Mutating a minibinder against ACP S-malonyltransferase

The binder covered a largely hydrophobic surface of ACP S-malonyltransferase from Lactobacillaceae, formed by strands and their neighbouring helices, with charged residues scattered among them. This 83-residue minibinder laid its helices against the target and paired its C-terminal strand with the target's strands. Every structure and effect described here came from computer predictions of the complex, not from measurement.

Target sequence: MLAQELPVPAGMLGLSLGEYAALTAAGSLTLADGVQLVADRARYMAAAGQAVPGKMAAVMTDRQDEVRRLVQTIDGVYVANNNTASQLVVGGREEAVDTLVAQLKQQGIKRAMTLKVVASHTPLMQPAAEQLANRLASVPFGPTTVPVISNTTVQPFVAGTVKGTLVRQLTNPTHFGAGLQALSSLGVDRFVEVGPGHTLSSFVKQTLPNAERYHVSDIASLNEVRGALVAKS

Starting binder sequence: MTEYEERMLKLFEKLDKSKNPDDLTKEEWKEIFDLMYRNPIAFVMALNSGKPSPRKVLARLGVPAEDADFIAKAFKFLFVYRR

Backbone model:
């Protein structure tokens, strides 16, 4: 159960609101601030979505340059998440997302799943970004114990700019795949997903197929992963 | 199992069975928060255990009940390692 049983990692990476989880785990936020900020952030984003209803669509294709070019031709739809070389998420106004998906289908890009959710990581979140900036003004961020890679900048969070980076995250695309590649370029080759599901591990597999992947969700898996990380070659 | 792991399980078991926040002492609550702050993997694992105690911790921290499941599913990250 206790996290101190794993070796100190070379760094950490979360996705979207998972950056708050990573910053909390790295000691930059107290537990109370971390969980409260995630809750408040979700509330601000929901309010923004009520003001301007949005939609998102996960597009599975290797033809991503074509998707990006179409996005540029349609007002009100934007790239929201760059997850892997074969998956990106677009978001924006409902009509604009529907238009994009229909045009992609006409061009043979048929693997798109729409979600009626707020258009995260797009300009539609600007009101949420303003509320978040005000909310963060009084929150202390301490140093991180290890580097935490920002989805927005693809660089470690920097103490003097962490709040601004988190605000920009709401209205700008995430670059999770680029974050993984940057870590790989620094010699990272083993990834431990902490938390529910296997979404982050799936992105690691797709981007870095030769990397070792582990998942911790309970005491048994923690013990297995601890052994694997300490094992000799 | 370490002494910290045993103590953490004991506190969470007590919290799982509690009917009111006051069933735990102020010192026990402080101990829970100190352990979780020092052991972020343990906190994330507890959030996903299916037990009632993590939601009680979130409630104590001022998180509305309707947000608890969302927080539990969303609190995830990667640790990364190099050889």
């Amino acid at each position: 159960m206790l996290a101190q049983e794993l070796p100190v990692p070379a760094g950490m990476l979360g996705l979207s609101l998972g950056e708050y989880a990573a910053l909390t785990a790295a000691g930059s936020l107290t537990l109370a601030d971390g969980v409260q900020l995630v809750a408040d952030r979700a509330r601000y984003m929901a309010a923004a979505g009520q003001a301007v209803p949005g939609k998102m669509a996960a597009v599975m294709t290797d033809r991503q340059d074509e998707v990006r070019r179409l996005v540029q031709t349609i007002d009100g739809v934007y790239v929201a998440n760059n997850n892997t070389a074969s998956q990106l998420v677009v978001g924006g106004r409902e009509e604009a997302v529907d238009t994009l998906v229909a045009q992609l289908k006409q061009q043979g890009i048929k693997r798109a799943m729409t979600l009626k959710v707020v258009a995260s990581h797009t300009p539609l979140m600007q009101p949420a970004a303003e509320q978040l900036a005000n909310r963060l003004a009084s929150v202390p961020f301490g140093p991180t114990t290890v580097p935490v890679i920002s989805n927005t900048t693809v660089q470690p969070f920097v103490a003097g700019t962490v709040k601004g980076t988190l605000v920009r995250q709401l209205t700008n695309p995430t670059h999770f795949g680029a974050g993984l590649q940057a870590l790989s370029s620094l010699g990272v080759d083993r990834f431990v997903e902490v938390g529910p599901g296997h979404t982050l591990s799936s992105f690691v597999k797709q981007t870095l197929p030769n990397a070792e992947r582990y998942h911790v969700s309970d005491i048994a898996s923690l013990n297995e992963v601890r052994g694997a990380l300490v094992a000799k070659s | 199992m370490t002494e910290y792991e045993e103590r953490m399980l004991k506190l969470f078991e007590k919290l799982d069975k509690s009917k009111n926040p006051d069933d735990l002492t102020k010192e026990e609550w402080k101990e829970i928060f100190d352990l979780m702050y020092r052991n972020p993997i343990a906190f994330v694992m507890a959030l996903n255990s299916g037990k009632p105690s993590p939601r009680k911790v979130l409630a104590r921290l001022g998180v509305p009940a309707e947000d608890a499941d969302f927080i539990a599913k969303a609190f995830k990250f990667l640790f990364v390692y190099r050889r």

Each trial mutated the current lead, initially the starting binder, and was compared with it.

Trial 1 made L61M in the binder's fourth helix. Given this mutation, the model expected diminished binding. Leucine had rested against target L31, A32 and V35. Methionine kept the backbone hydrogen bond to target Q36 but lost A32, suggesting that a branched side chain fitted this helical surface better than a flexible, linear one.

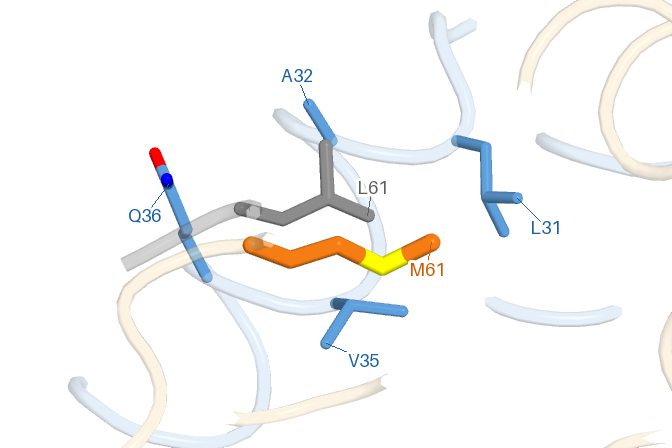
L61M, with the old side chain in gray, the new one in orange, and target L31, A32, V35 and Q36 in blue. These views use one predicted model apiece and draw its polar contacts as dashes; the text counts only contacts that most of the models share.

Trial 2 made L78M in the binder's strand. According to the structural model, binding was essentially unaffected. Methionine retained leucine's contacts with target E193 and L200 and added packing against L13, F191, V192 and V204. Touching more residues brought no evident advantage, and leucine stayed.

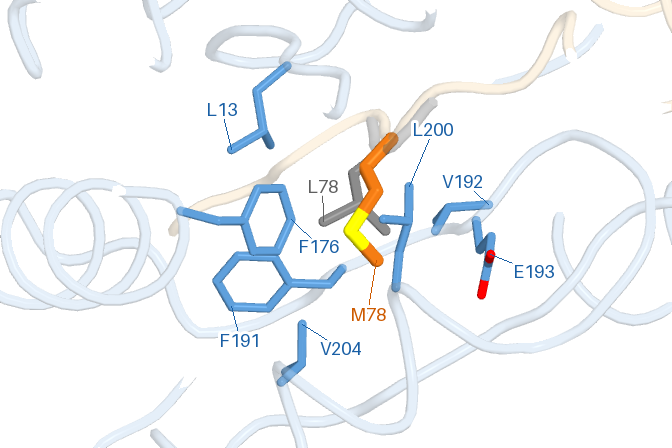
L78M among target L13, F191, V192, E193, L200 and V204.

Trial 3 made Y81W, farther along the strand. Under this variant, the predicted interaction was disfavoured. Tryptophan preserved tyrosine's contacts, including target P7, P9 and R190, and reached L6 and V8 as well. Binder F79 lost target L6, however, so the larger ring may have gained ground at a neighbour's expense.

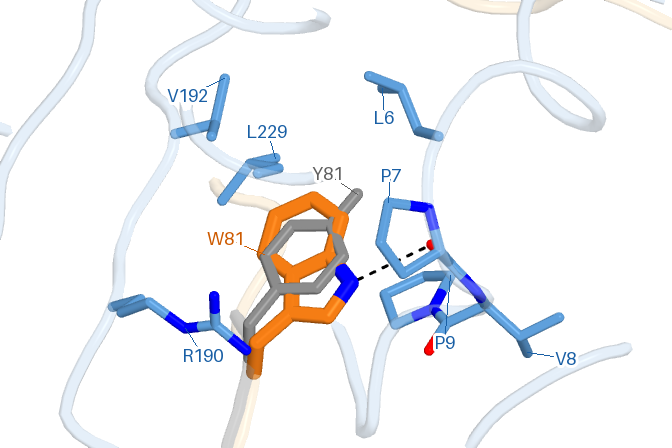
Y81W beside target L6, P7, V8, P9 and R190.

Trial 4 made M45V in the third helix, and the computed effect on binding was negative. Methionine had stretched across target V216, S217, D218, I219 and L222, whereas valine reached only D218 and I219. This patch probably needed the longer side chain.

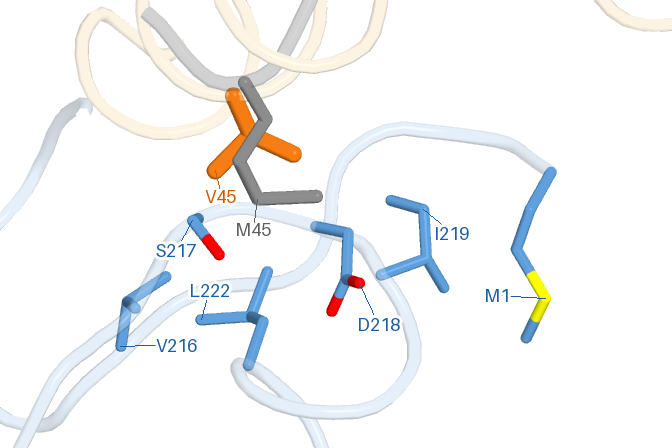
M45V with target V216, S217, D218, I219 and L222.

Trial 5 made F75M in the loop preceding the strand. For this variant, the predicted affinity declined. Phenylalanine had nestled against target A21, G34, V35 and V38, and methionine held only A21. A broad ring apparently filled the space around these small, nonpolar residues better than a slender chain.

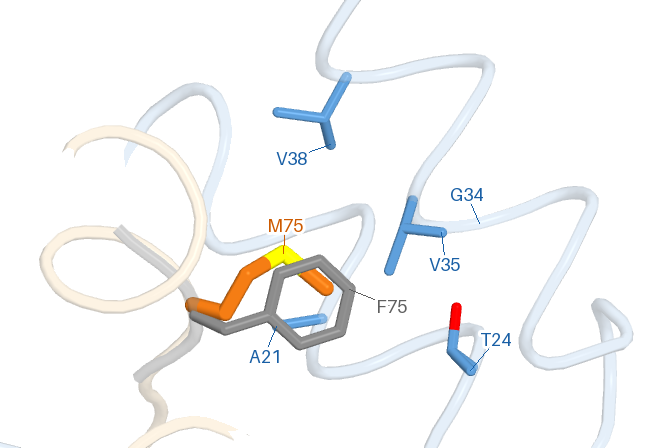
F75M with target A21, T24, G34, V35 and V38.

Trial 6 made F77Y in the strand. Given this added hydroxyl, the model expected improved binding. Like phenylalanine, tyrosine lay against target M12, A21, A22 and A25 and paired its backbone with V194. Elsewhere, binder F33 met target L31, and binder Y37 hydrogen-bonded to the backbone of target G27. With the local contacts unchanged, the benefit may have been indirect. F77Y was carried forward in the current lead.

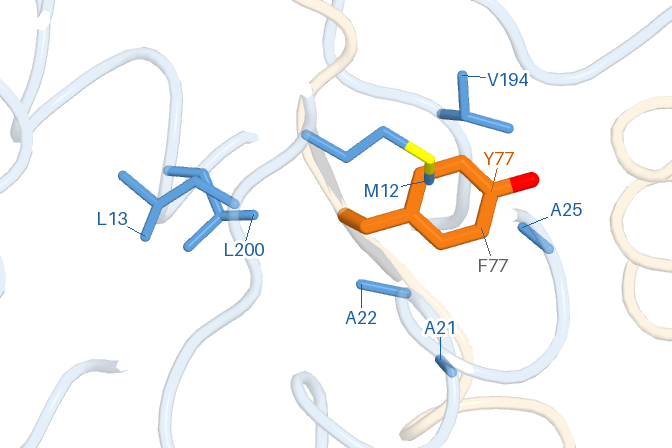
F77Y among target M12, A21, A22, A25 and V194.

Trial 7 made F79V in the strand. According to the structural model, binding decreased sharply. Valine preserved the backbone pairing with target V192 and the contact with P9, but gave up L6 and M12. Although valine generally suits strands, it seemed too small to replace the ring's hydrophobic packing.

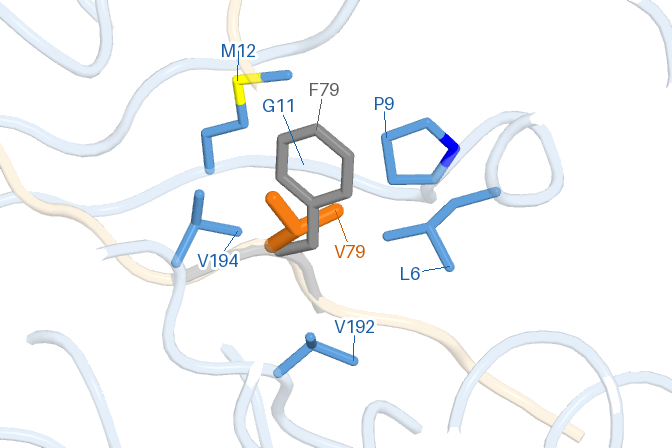
F79V with target L6, P9, M12 and V192.

Trial 8 combined A74N in the fifth helix with L78M and Y81V in the strand. With these mutations, the modelled interaction was disfavoured. Asparagine touched target L17 as alanine had, and methionine again broadened its packing. Valine lost tyrosine's contacts with target P9, V192 and L229 and its hydrogen bonds to P7 and D189. The binder's F33 and Y37 contacts also disappeared, and no single mutation could be blamed.

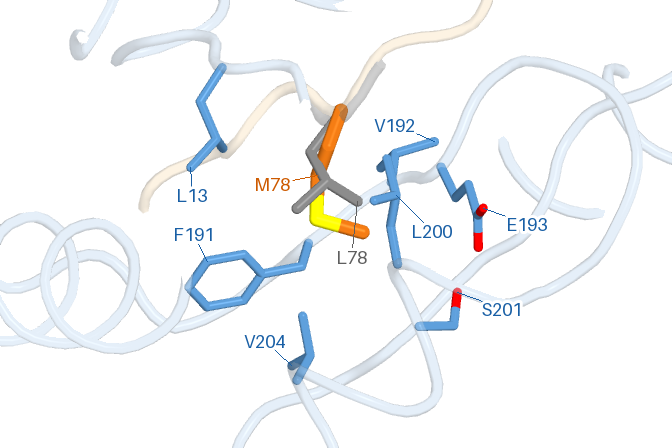
L78M with target L13, F191, V192, E193, L200 and V204.

Trial 9 made I71W in the fifth helix, and the effect on predicted binding was strongly negative. Isoleucine had sat against target V35 and A39. The tryptophan could not be placed reliably, so crowding between the helices was a plausible explanation without structural confirmation.

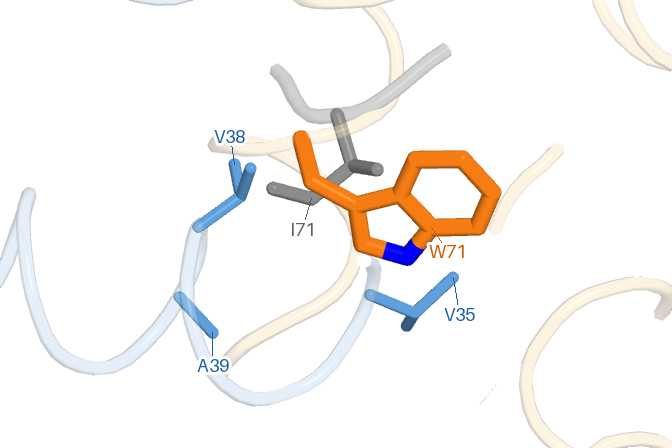
I71W near target V35, V38 and A39.

Trial 10 made F75W. For this variant, the computed affinity held roughly steady. Tryptophan covered the same target residues as phenylalanine: A21, T24, G34, V35 and V38. Set beside the methionine result, this suggested a preference for a large aromatic face, with nothing gained from further bulk. Phenylalanine remained.

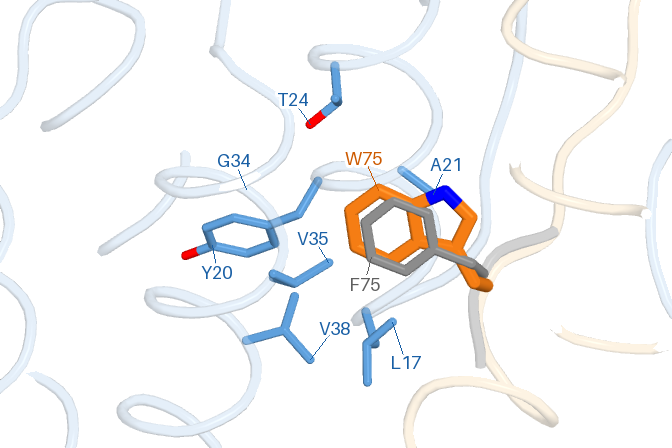
F75W among target A21, T24, G34, V35 and V38.

Trial 11 made V57I in the fourth helix. Given this mutation, the model expected about the same binding. Neither side chain touched the target consistently, which probably left the extra carbon little to contribute, and the mutation was not kept.

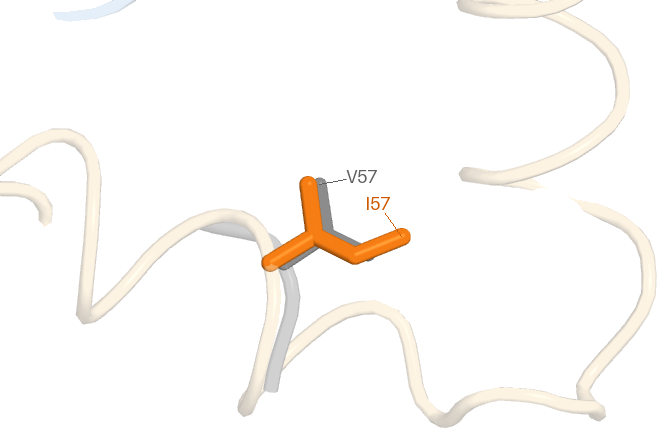
V57I, with no target residue close enough to be drawn.

Trial 12 combined N39F, in the loop before the third helix, with A74N and Y81V. According to the structural model, the combination increased binding. Binder position 39 switched from target E5 to L6, a natural partner for a nonpolar ring. In the first helix, binder E5 and M8 also met target L6, and binder F12 met target I219. Binder N74 stayed against target L17, while binder V81 kept only its backbone bond to target R190. The contrast with trial 8 pointed toward N39F, although it was never tested alone and that trial also included L78M. All three mutations entered the current lead.

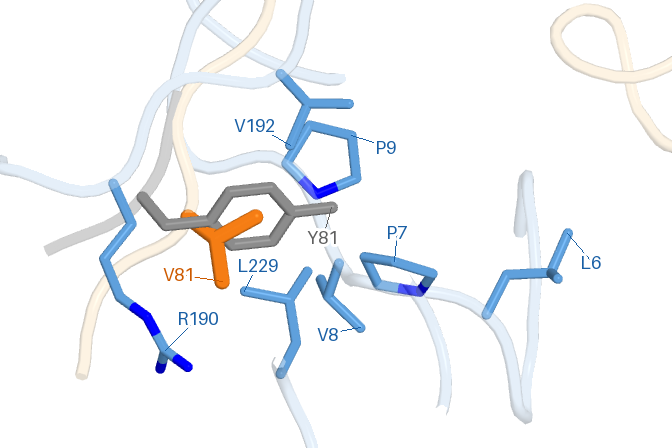
Y81V with target P7, P9, R190, V192 and L229.

Trial 13 made V80A in the strand. Under this variant, the predicted interaction was heavily disfavoured. Alanine kept the backbone bonds to target A10 and G11 and still touched L183, V188 and F191, but no longer packed against A10. The first helix also lost its hold on target L6 and N223. Removing valine's branches probably left a hydrophobic pocket underfilled.

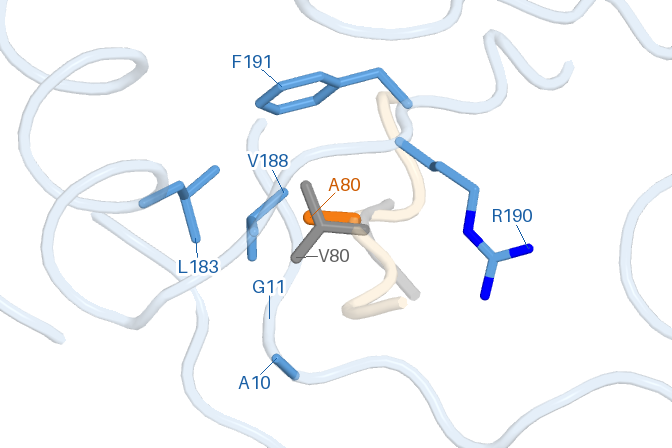
V80A among target A10, G11, L183, V188 and F191.

Trial 14 made S49N in the third helix, and the modelled effect on binding was markedly negative. Serine had fitted against target D218, whereas asparagine only grazed S217 and D218. The first helix rearranged its contacts too, trading target L6 for L2. The larger amide may have disturbed a close approach between the proteins.

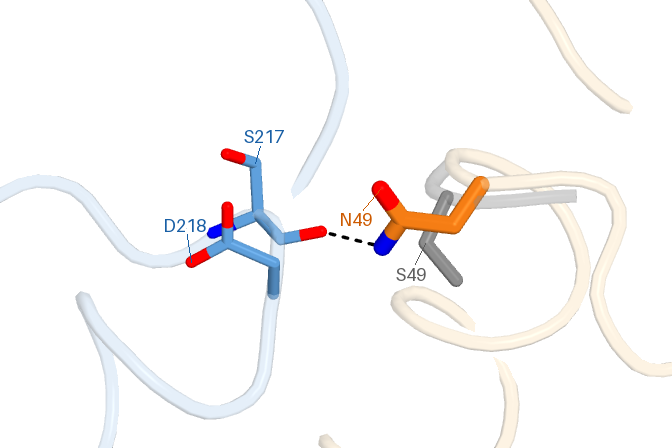
S49N beside target S217 and D218.

Trial 15 combined R38K in the second helix with F75W and L78M. For this variant, the expected affinity declined. Binder position 38 had no lasting contact before or after, while tryptophan added target T24 and methionine added packing with target L13 and V192. Binder E5 and M8 lost target L6. F75W and L78M had each been neutral in earlier leads, so the cause could have been R38K, the combination or the changed background.

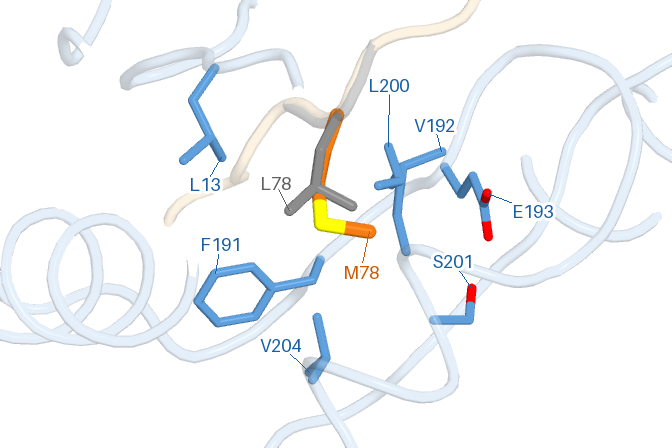
L78M beside target L13, F191, V192, E193, L200 and V204.

Trial 16 made Y37R in the second helix. Given this mutation, the model expected weaker binding. Both side chains touched target L31, but a charged arginine was probably a poorer partner for leucine than an aromatic ring. The first helix again let go of target L6.

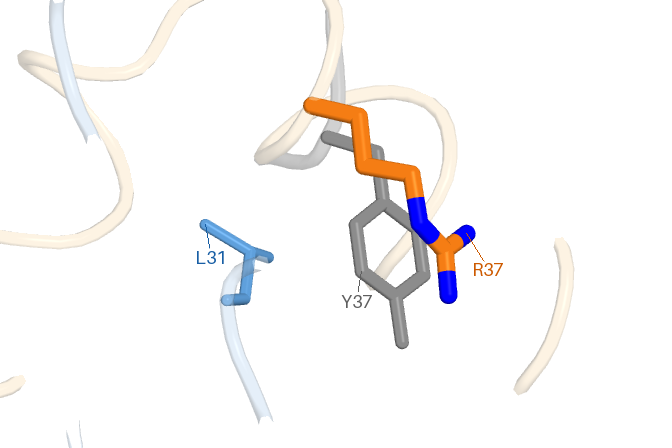
Y37R beside target L31.

Trial 17 combined M1I at the N-terminus, A72T in the fifth helix and F75Y. According to the structural model, binding fell steeply. Binder positions 1 and 72 merely brushed the target before and after. Tyrosine kept target A21 and V35 but lost Y20, G34 and V38. Its hydroxyl may have been unwelcome in a nonpolar pocket that had accepted tryptophan, though the trial did not separate the mutations.

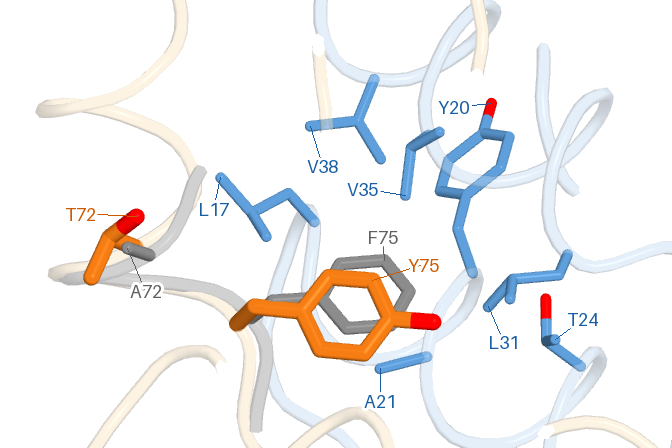
F75Y and A72T with target L17, Y20, A21, V35 and V38.

Trial 18 combined F39H, F43H in the third helix, and V81L. With these mutations, the computed interaction was strongly disfavoured. Binder H39 left target L6 for L2 and a hydrogen bond to target E5. Binder H43 kept target L31 but exchanged V35 for A25, while binder L81 gained packing with target P7, P9, R190 and L229. Placing polar histidines on hydrophobic patches may have outweighed that gain, but the individual effects remained unknown.

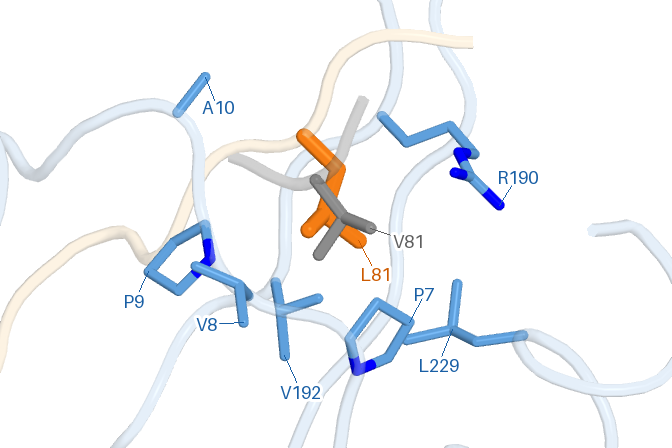
V81L with target P7, P9, R190 and L229.

The best design overall came from trial 12 and carried N39F, A74N, F77Y and Y81V. Its predicted binding was far better than that of the starting binder, and its interface was modelled with confidence.

Final binder sequence: MTEYEERMLKLFEKLDKSKNPDDLTKEEWKEIFDLMYRFPIAFVMALNSGKPSPRKVLARLGVPAEDADFIAKNFKYLFVVRR

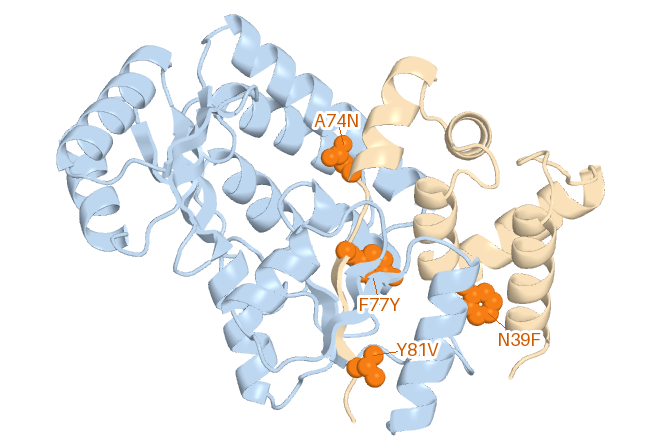
The final complex, with the target in pale blue, the binder in pale orange and the side chains that differ from the start as orange spheres.

Taken together, the predictions favoured a binder strand, at positions 77 to 81, that paired with the target's backbone and filled the hydrophobic spaces alongside it. They preferred tyrosine at 77, phenylalanine at 79 and valine at 80, and accepted leucine or methionine at 78 when that was the only change. Around the strand, they favoured a large nonpolar aromatic face at binder position 75, branched aliphatic side chains at 61 and 71, methionine's reach at 45, a small serine at 49 and tyrosine at 37. Phenylalanines at 39 and 43, and tolerance of valine at 81, were supported only by combined mutations. Salt bridges from binder D67, K76 and R83 to target R43, E193 and the D189/E212 pair, respectively, appeared in both the starting and final models but were never tested.

The predictions argued against shrinking binder positions 45, 79 or 80, enlarging 49, putting tryptophan at 71 or 81, and bringing charge or, less certainly, extra polarity to the patch around target L31 and V35. They rewarded side chains whose size and chemistry matched the site more reliably than those that simply touched more of the target.